The target is a TfoX/Sxy family protein from Nitrososphaerota: MKFQKANAEMVSFFDAIAPAAGAGIEKRKMFGYPCRFVNGNLFMGLYNNNMILRLPENDRADFVKLGGKPFEPMPGRIMKEYVLVPKEMIRSRGLKAWIGRSLSYASALPPKQKKAKKKK

The starting binder is a nanobody (VHH): EVQLVESGGGLVQTGGSLRLSCTASGSLSRFFIAGWYRQVPGTQYELVAGISSGGSTNYEDSVKGRFTISRDNAKNTLYLQMNSLKPEDTGMYYCAGWGSRKLKLSWGQGTQVTVSS

The predicted pose of the binder on its target:
């Protein structure tokens, strides 16, 4: 898989559609990619020029039936809780509803402590 | 959890070279991206260079042509060769990896690079 920066248009789109910071929701960048965490749990982000979402098993199965894909950042390494939203689906109807489901799922997970004590 | 340990920082004169190393306590191949960040005094953390599991690289514009990132999966080690160093390259350099299992960013403790005039 090639490593490339997300283009400015995709970053702007992500920032417009992603939930705002606040109420336990936190913006982070991971190798330059915008991501969103809730209570220390990642639930959405960009990788290359694609969006990833964290979803429970039933929602992942439904998402894949609608043309979504398992997130496989390395050959043979599927990230079980995540789906890759291909570019052709980014402007699809209902994407915001899937983001909402992702946020709800991650909000129900046990909170994770950040390593903020050593943040530099 | 994978621990990352940097080494190779130090004091060097302008125009000099340093090679930073980052050894992973587990398998470096568990990261789909690994790379180097730096914090220059008075600035935010900045991505210096990244390398994917497939070997694709990306560099911050001010270091292109001077710095080279590489990885040796057999030694679980990430490298940053820094040539033609400038005083503005002074800072704390951190190894980082984005893990495939938890999508969690792992950070090292940092190694100081100081470039004197």
């Amino acid at each position: 898989m090639k490593f490339q920066k997300a283009n400015a248009e995709m970053v702007s789109f992500f920032d417009a559609i992603a939930p705002a910071a606040g109420a336990g929701i936190e913006k982070r960048k991971m190798f330059g990619y915008p991501c969103r965490f809730v209570n220390g749990n990642l639930f959405m982000g960009l990788y290359n020029n694609n969006m990833i979402l964290r979803l429970p098993e039933n929602d992942r199965a439904d998402f894949v039936k609608l043309g979504g894909k398992p997130f496989e950042p390395m050959p043979g390494r599927i990230m079980k809780e995540y789906v890759l939203v291909p570019k052709e689906m980014i402007r699809s109807r209902g994407l915001k509803a899937w983001i909402g489901r992702s946020l709800s799922y991650a909000s129900a997970l046990p909170p994770k402590q950040k390593k903020a004590k050593k943040k530099k | 959890e994978v621990q990352l340990v940097e080494s190779g920082g130090g004091l060097v004169q302008t125009g000099g070279s340093l090679r930073l190393s980052c050894t992973a306590s587990g398998s470096l191949s568990r990261f789909f991206i690994a790379g180097w960040y730096r914090q220059v005094p008075g600035t935010q953390y900045e991505l210096v260079a990244g390398i994917s599991s497939g070997g694709s690289t990306n560099y911050e514009d001010s270091v292109k042509g001077r710095f080279t990132i590489s990885r040796d999966n057999a030694k679980n080690t990430l490298y940053l060769q820094m040539n033609s160093l400038k005083p503005e390259d002074t800072g704390m350099y951190y190894c980082a990896g984005w893990g495939s299992r938890k999508l969690k960013l792992s950070w090292g403790q940092g190694t100081q690079v100081t470039v004197s005039s």

Residues are numbered sequentially along each chain, not by an antibody scheme. All structures and binding changes described here are computational predictions, not experimental observations.

The site is largely hydrophobic. Target Met30 and Phe31 meet Trp98 and Leu105 of the binder's CDR3 loop, and Phe31 also contacts binder Ile33 in CDR1 and the framework residues Tyr37 and Leu47. Target Phe3, near the N-terminus, lies against Ser56 and Asn58 of CDR2. Binder Phe32 rests on target Tyr47, Pro73 and Met74, while binder Leu103 sits among target Leu42, Phe71, Met79 and Tyr82.

## Trial 1

For F32M/G50F/L105Y, the model expects binding to fall sharply from that of the starting design. No reliable complex emerges. The mutations remove the ring resting on target Tyr47 and add bulky rings near target Phe3 and Met30, and their effects cannot be separated.

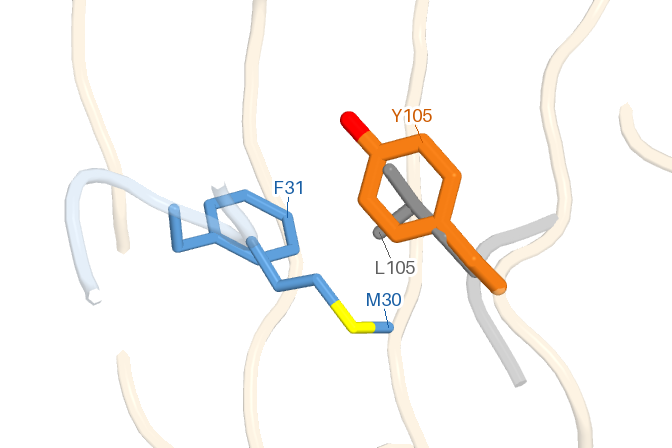
L105Y overlaid on the earlier pose, with the old side chain gray, the new one orange, and target Met30 and Phe31 blue. The close-ups each come from a single predicted structure, whose polar contacts are dashed; the text follows the consensus of the predictions, so the two can differ.

## Trial 2

The G50V variant should bind the target far less tightly than the starting design. Binder Gly50, in CDR2, only grazes target Phe3, yet valine here is enough to leave the binder's placement uncertain. The position probably has little room for a side chain, which could also account for trial 1.

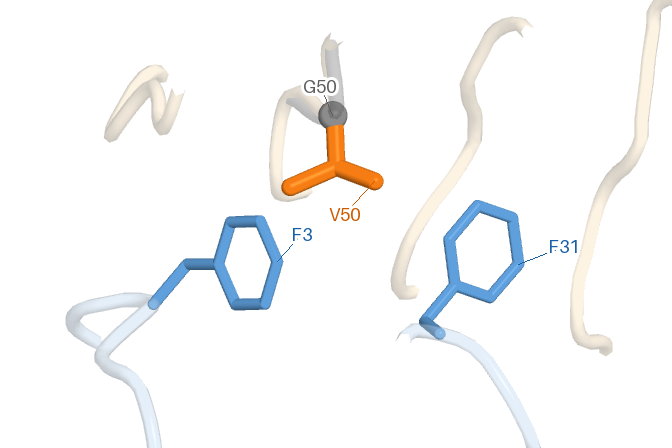
G50V overlaid on the earlier pose, beside target Phe3 and Phe31.

## Trial 3

The A34D/N58D/R101M form is predicted to perform far worse than the starting design, and it has no dependable pose. Binder Ala34 originally lies near target Phe31, Asn58 against target Phe3 and Lys5, and Arg101 at the edge of target Met79. Carboxylates are costly to shield from water, so placing two near aromatic rings may be the problem.

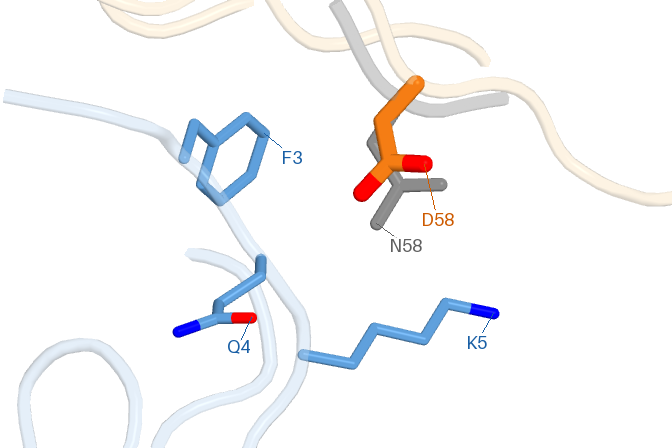
N58D overlaid on the earlier pose, with target Phe3, Gln4 and Lys5.

## Trial 4

For I33L/G99D/L105Y, the model expects a large loss of binding and cannot place the binder with confidence. Binder positions 33 and 105 both contact target Phe31, while Gly99 lightly touches target Met79. Altered packing or the new charge could be responsible, but no mutation is isolated.

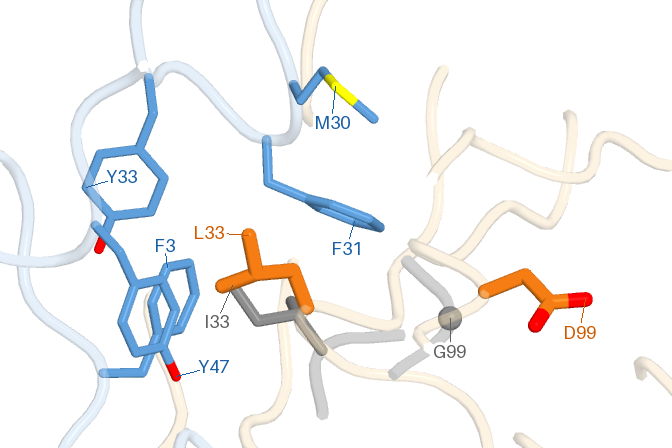
I33L and G99D overlaid on the earlier pose, with target Phe3, Met30, Phe31 and Tyr47.

## Trial 5

The S52N/Y59Q/L105I variant should bind more tightly than the starting design, and all three mutations are carried forward. Binder Asn52 packs against target Phe3, which serine only brushed. Binder Gln59 hydrogen-bonds through its backbone to target Lys5, and the unchanged binder Ser56 gains a hydrogen bond to the Phe3 backbone. Binder Ile105 keeps leucine's contacts with target Met30 and Phe31. The new contacts suggest a closer fit between CDR2 and the target's N-terminus.

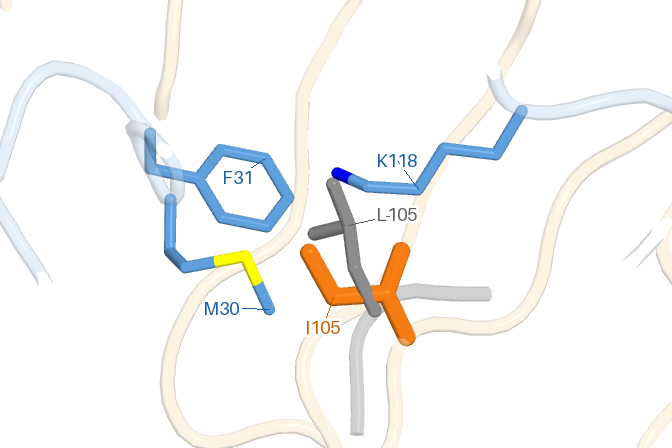
L105I with target Met30, Phe31 and Lys118.

## Trial 6

The S56V/T57V/S100R form is predicted to perform much worse than the best design so far, with no well-defined pose. It removes the hydroxyls of binder Ser56 and Ser100, residues that hydrogen-bond to the target's Phe3 backbone and Arg77 respectively; binder Thr57 makes little contact. The new arginine may also repel target Arg77.

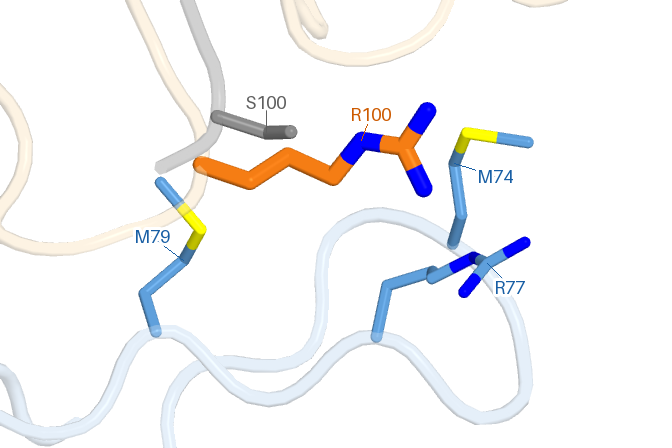
S100R with target Met74, Arg77 and Met79.

## Trial 7

For I33F, the model expects binding to drop steeply. Binder Ile33 fits among target Phe3, Phe31 and Tyr47, and with phenylalanine no convincing complex forms. A rigid ring is probably too large for this space, despite the aromatic surroundings.

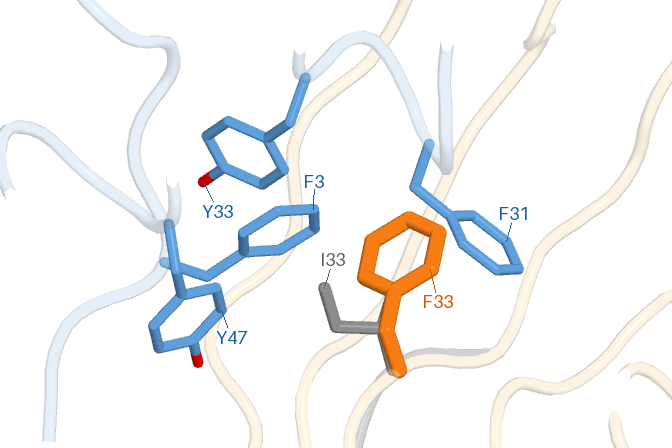
I33F overlaid on the earlier pose, among target Phe3, Phe31, Tyr33 and Tyr47.

## Trial 8

The G35H/S53D variant should bind far less tightly than the best design so far, and its pose is unresolved. Binder Gly35 lies just within reach of target Phe31, and binder Ser53 rests on target Met74. Histidine may crowd the first site, and aspartate may be poorly suited to the nonpolar second.

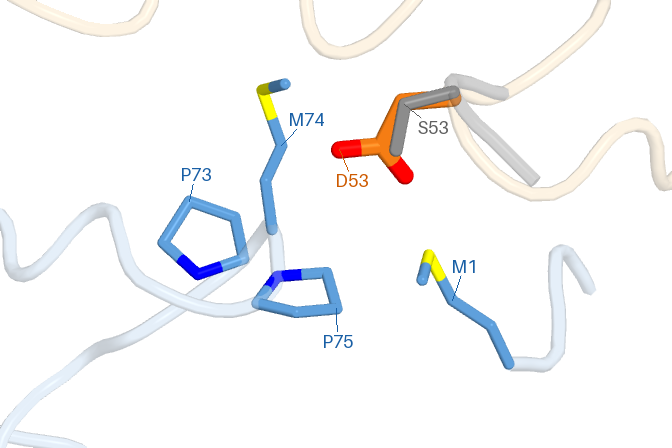
S53D overlaid on the earlier pose, near target Pro73, Met74 and Pro75.

## Trial 9

Against the target, the S100M form is predicted to outperform the best design so far, and it is kept. Binder Ser100 gives up a hydrogen bond to target Arg77, and methionine instead lies against target Pro73, Met74, Arg77 and Met79. As this is the only mutation, flexible nonpolar packing on this target loop appears to be worth more than the polar contact.

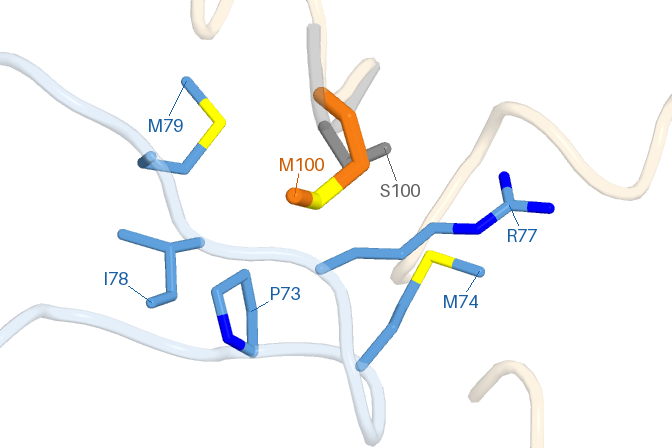
S100M with target Pro73, Met74, Arg77 and Met79.

## Trial 10

For F32E/N52M/S53L, the model expects binding to fall. Binder Glu32 keeps target Pro73 and makes a backbone hydrogen bond to target Tyr47, but loses the ring's packing on Tyr47 and Met74. Binder Met52 trades a hydrogen bond to the target Met1 backbone for contact with target Tyr47 and Asn48, while binder Leu53 stays on Met74. The binder shifts, and its Tyr37 and Gln59 lose their hydrogen bonds to the target. These losses seem to outweigh the new packing.

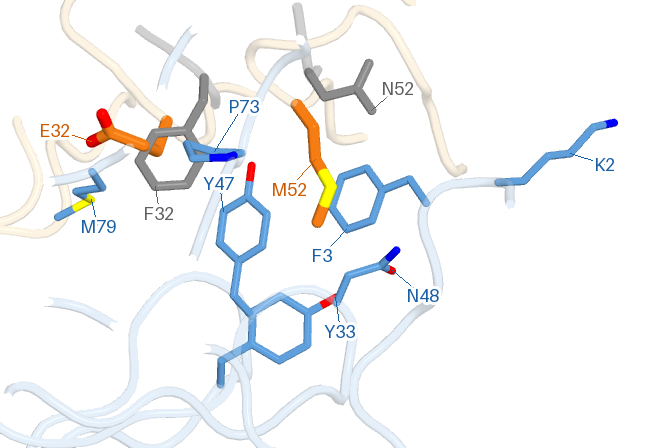
N52M and F32E with target Phe3, Tyr47, Asn48 and Pro73.

## Trial 11

The F32S/S53D/I105V variant should bind much less tightly than the best design so far, and it yields no trustworthy pose. Serine and valine offer less nonpolar surface toward target Tyr47 and Phe31 respectively, and aspartate again lands by target Met74. Every replacement of binder Phe32 has accompanied a predicted loss, although always alongside other mutations.

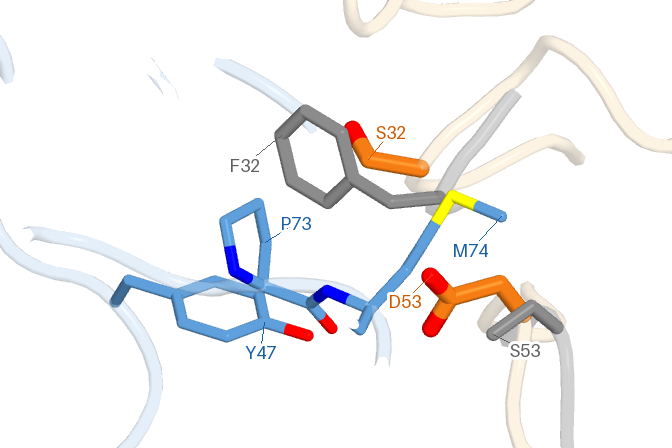
S53D and F32S overlaid on the earlier pose, with target Tyr47, Pro73 and Met74.

## Trial 12

The I51L/S56A/N58M form performs on a par with the best design so far in the model, and it is not retained. Binder Leu51 remains marginal, Ala56 loses serine's hydrogen bond to the target Phe3 backbone, and Met58 adds contact with target Gln4. Binder Asn52 moves its hydrogen bond from target Met1 to Lys2. Gains and losses appear to cancel.

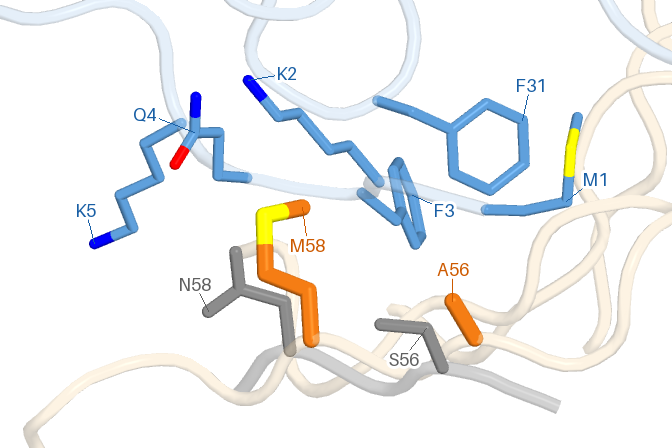
N58M and S56A with target Lys2, Phe3, Gln4 and Lys5.

## Trial 13

For G35D/G50I/L103M, the model expects much weaker binding and finds no reliable arrangement. Methionine replaces the binder leucine facing target Leu42, Phe71, Met79 and Tyr82. The glycine mutations near target Phe31 and Phe3 are the likelier cause, since valine alone at binder position 50 was already damaging.

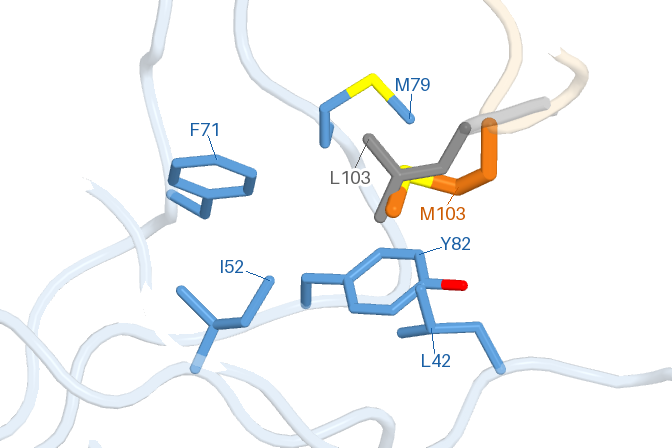
L103M overlaid on the earlier pose, among target Leu42, Phe71, Met79 and Tyr82.

## Trial 14

The N58R/L103H variant should bind more tightly than the best design so far, and both mutations are retained. Binder Arg58 keeps target Phe3 and Lys5, adds Gln4, and reaches the target Phe31 backbone with a hydrogen bond. Binder His103 holds target Met79 and Tyr82 but releases Leu42 and Phe71, and binder Gln59 loses its bond to Lys5. Arginine's reach may offset these losses, though neither mutation is tested alone.

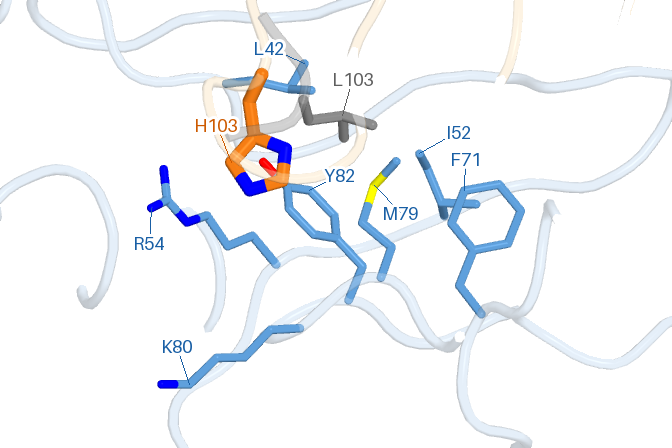
L103H with target Leu42, Arg54, Phe71, Met79 and Tyr82.

## Trial 15

The N52L/W98F/H103K form is predicted to fare far worse than the best design so far. The binder moves, and its Phe98 lies on target Met79, whereas tryptophan covered target Met30 and Phe31. Binder Leu52 loses asparagine's hold on target Met1 and Phe3, and binder Lys103 merely skims target Lys80. Disturbing three parts of the interface together probably explains the size of the loss.

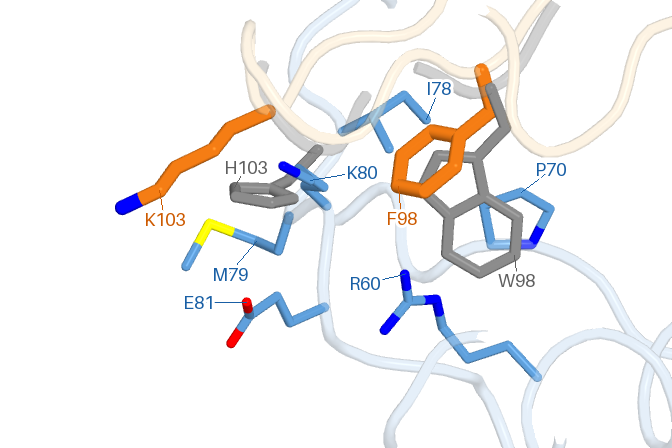
W98F and H103K with the old binder overlaid on the new pose, near target Met79 and Lys80.

## Trial 16

For I33T/A34L/G97S, the model expects binding to fall substantially, with no credible pose. All three binder positions border target Phe31. Threonine makes a hydrophobic contact smaller and more polar, while the other mutations add bulk where space may be scarce.

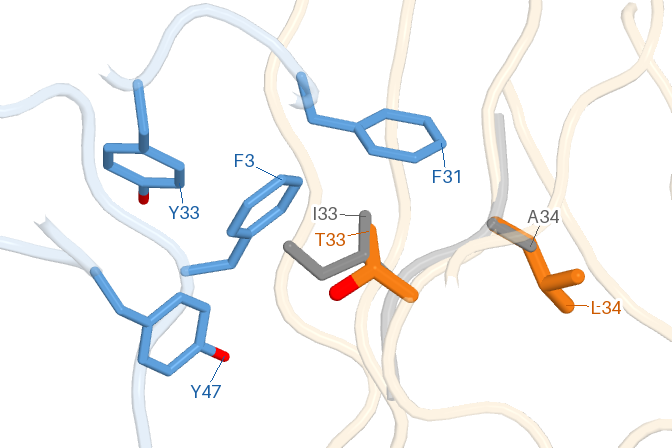
I33T and A34L overlaid on the earlier pose, with target Phe3, Phe31 and Tyr47.

## Trial 17

The S53R/S56E/G99D variant should bind less tightly than the best design so far. Binder Arg53 still touches target Met74 but brings positive charge close to target Arg77. Binder Glu56 lacks serine's hydrogen bond to the target Phe3 backbone, and binder Asp99 makes no lasting contact. A new salt bridge between binder Glu60 and target Lys5 apparently does not compensate.

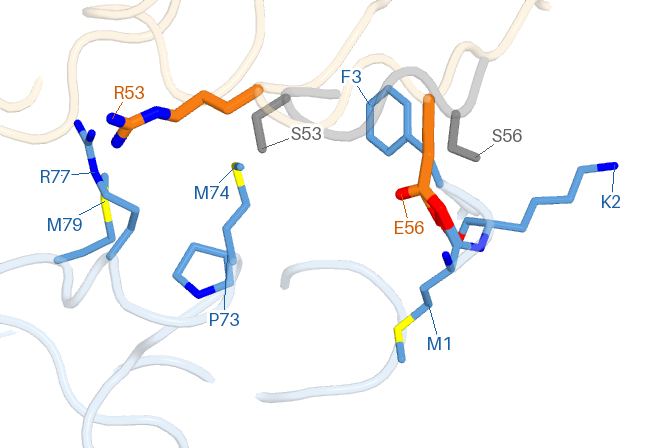
S56E and S53R with target Lys2, Phe3, Met74 and Arg77.

## Trial 18

The I33L/G54V/K104D form is predicted to perform better than the best design so far, and it is carried forward. Binder Leu33 preserves contact with target Phe3, Phe31 and Tyr47, and binder Val54 reaches target Met1 and Pro75, where glycine had no stable contact. Binder Lys104 sat near the like-charged target Lys115; aspartate instead forms a salt bridge with target Arg28 and touches Phe37. Binder His103 also gains hydrogen bonds to target Arg54 and Tyr82. Added packing and better charge pairing may both contribute.

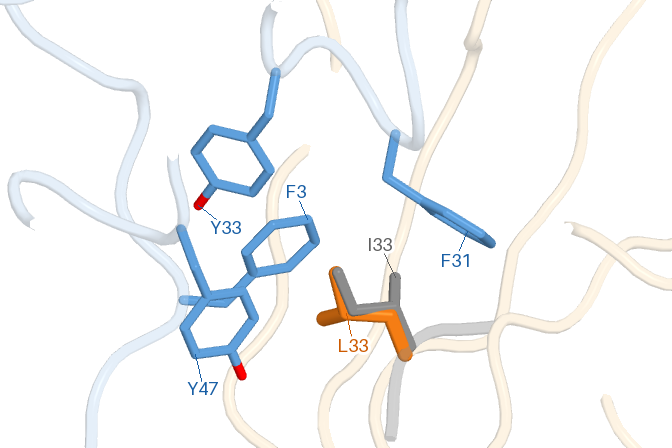
I33L among target Phe3, Phe31, Tyr33 and Tyr47.

## Trial 19

For S53A/R58L/G97D, the model expects a large fall in binding and leaves the pose uncertain. The mutations alter binder contacts with target Met74, Phe3 and Lys5, and put a carboxylate beside target Phe31. Burying that charge is a plausible but unproven cause.

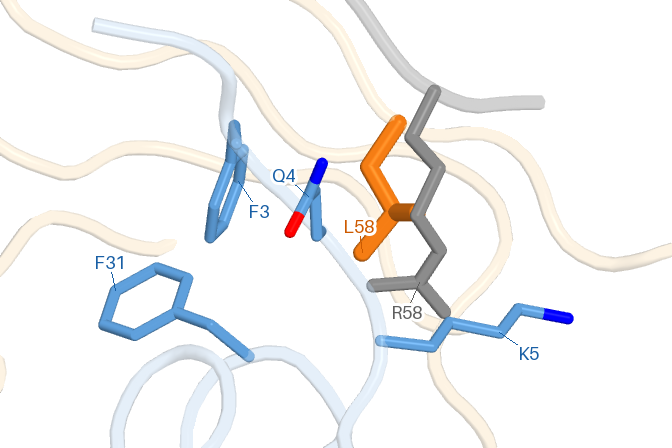
R58L with target Phe3, Gln4, Lys5 and Phe31.

## Final design and target preferences

The best design overall comes from trial 18: EVQLVESGGGLVQTGGSLRLSCTASGSLSRFFLAGWYRQVPGTQYELVAGINSVGSTRQEDSVKGRFTISRDNAKNTLYLQMNSLKPEDTGMYYCAGWGMRKHDISWGQGTQVTVSS

It carries I33L/S52N/G54V/N58R/Y59Q/S100M/L103H/K104D/L105I, has a confidently modelled interface, and is predicted to bind far better than the starting design.

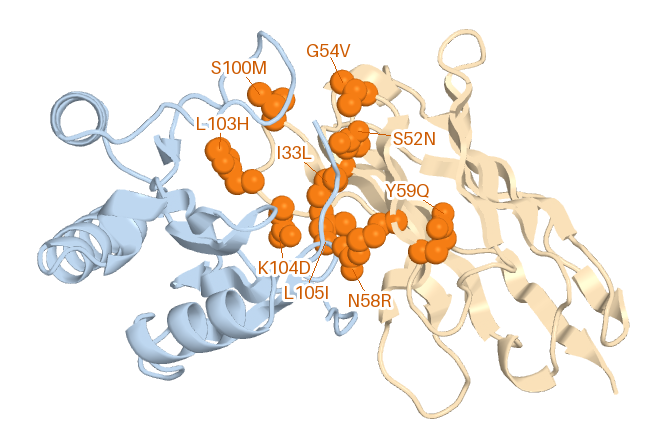
The final complex, with the target pale blue, the binder pale orange, and side chains that differ from the start as orange spheres.

The predictions favor close hydrophobic cover of target Met30 and Phe31, supplied by binder Trp98, framework Tyr37 and Leu47, and leucine or isoleucine at positions 33 and 105. The target loop from Pro73 to Met79 also suits nonpolar partners, namely binder Phe32, Val54 and Met100, with a small serine at 53. Of the retained mutations, only S100M is shown to help on its own.

Polar groups are favored where they have specific partners. Binder Asn52 and Ser56 hydrogen-bond to the target's N-terminal backbone, while the long Arg58 lies along target Phe3 and Lys5. Binder His103 pairs with target Arg54 and Tyr82, and an acidic residue at binder position 104 meets target Arg28.

The predictions argue most directly against enlarging binder Gly50 or placing phenylalanine at 33. Combined mutations also suggest keeping binder Ala34, Gly35, Gly97 and Gly99 small and uncharged, preserving Phe32 and Trp98, and avoiding charge at 53 or a positive side chain at 100, both near target Arg77.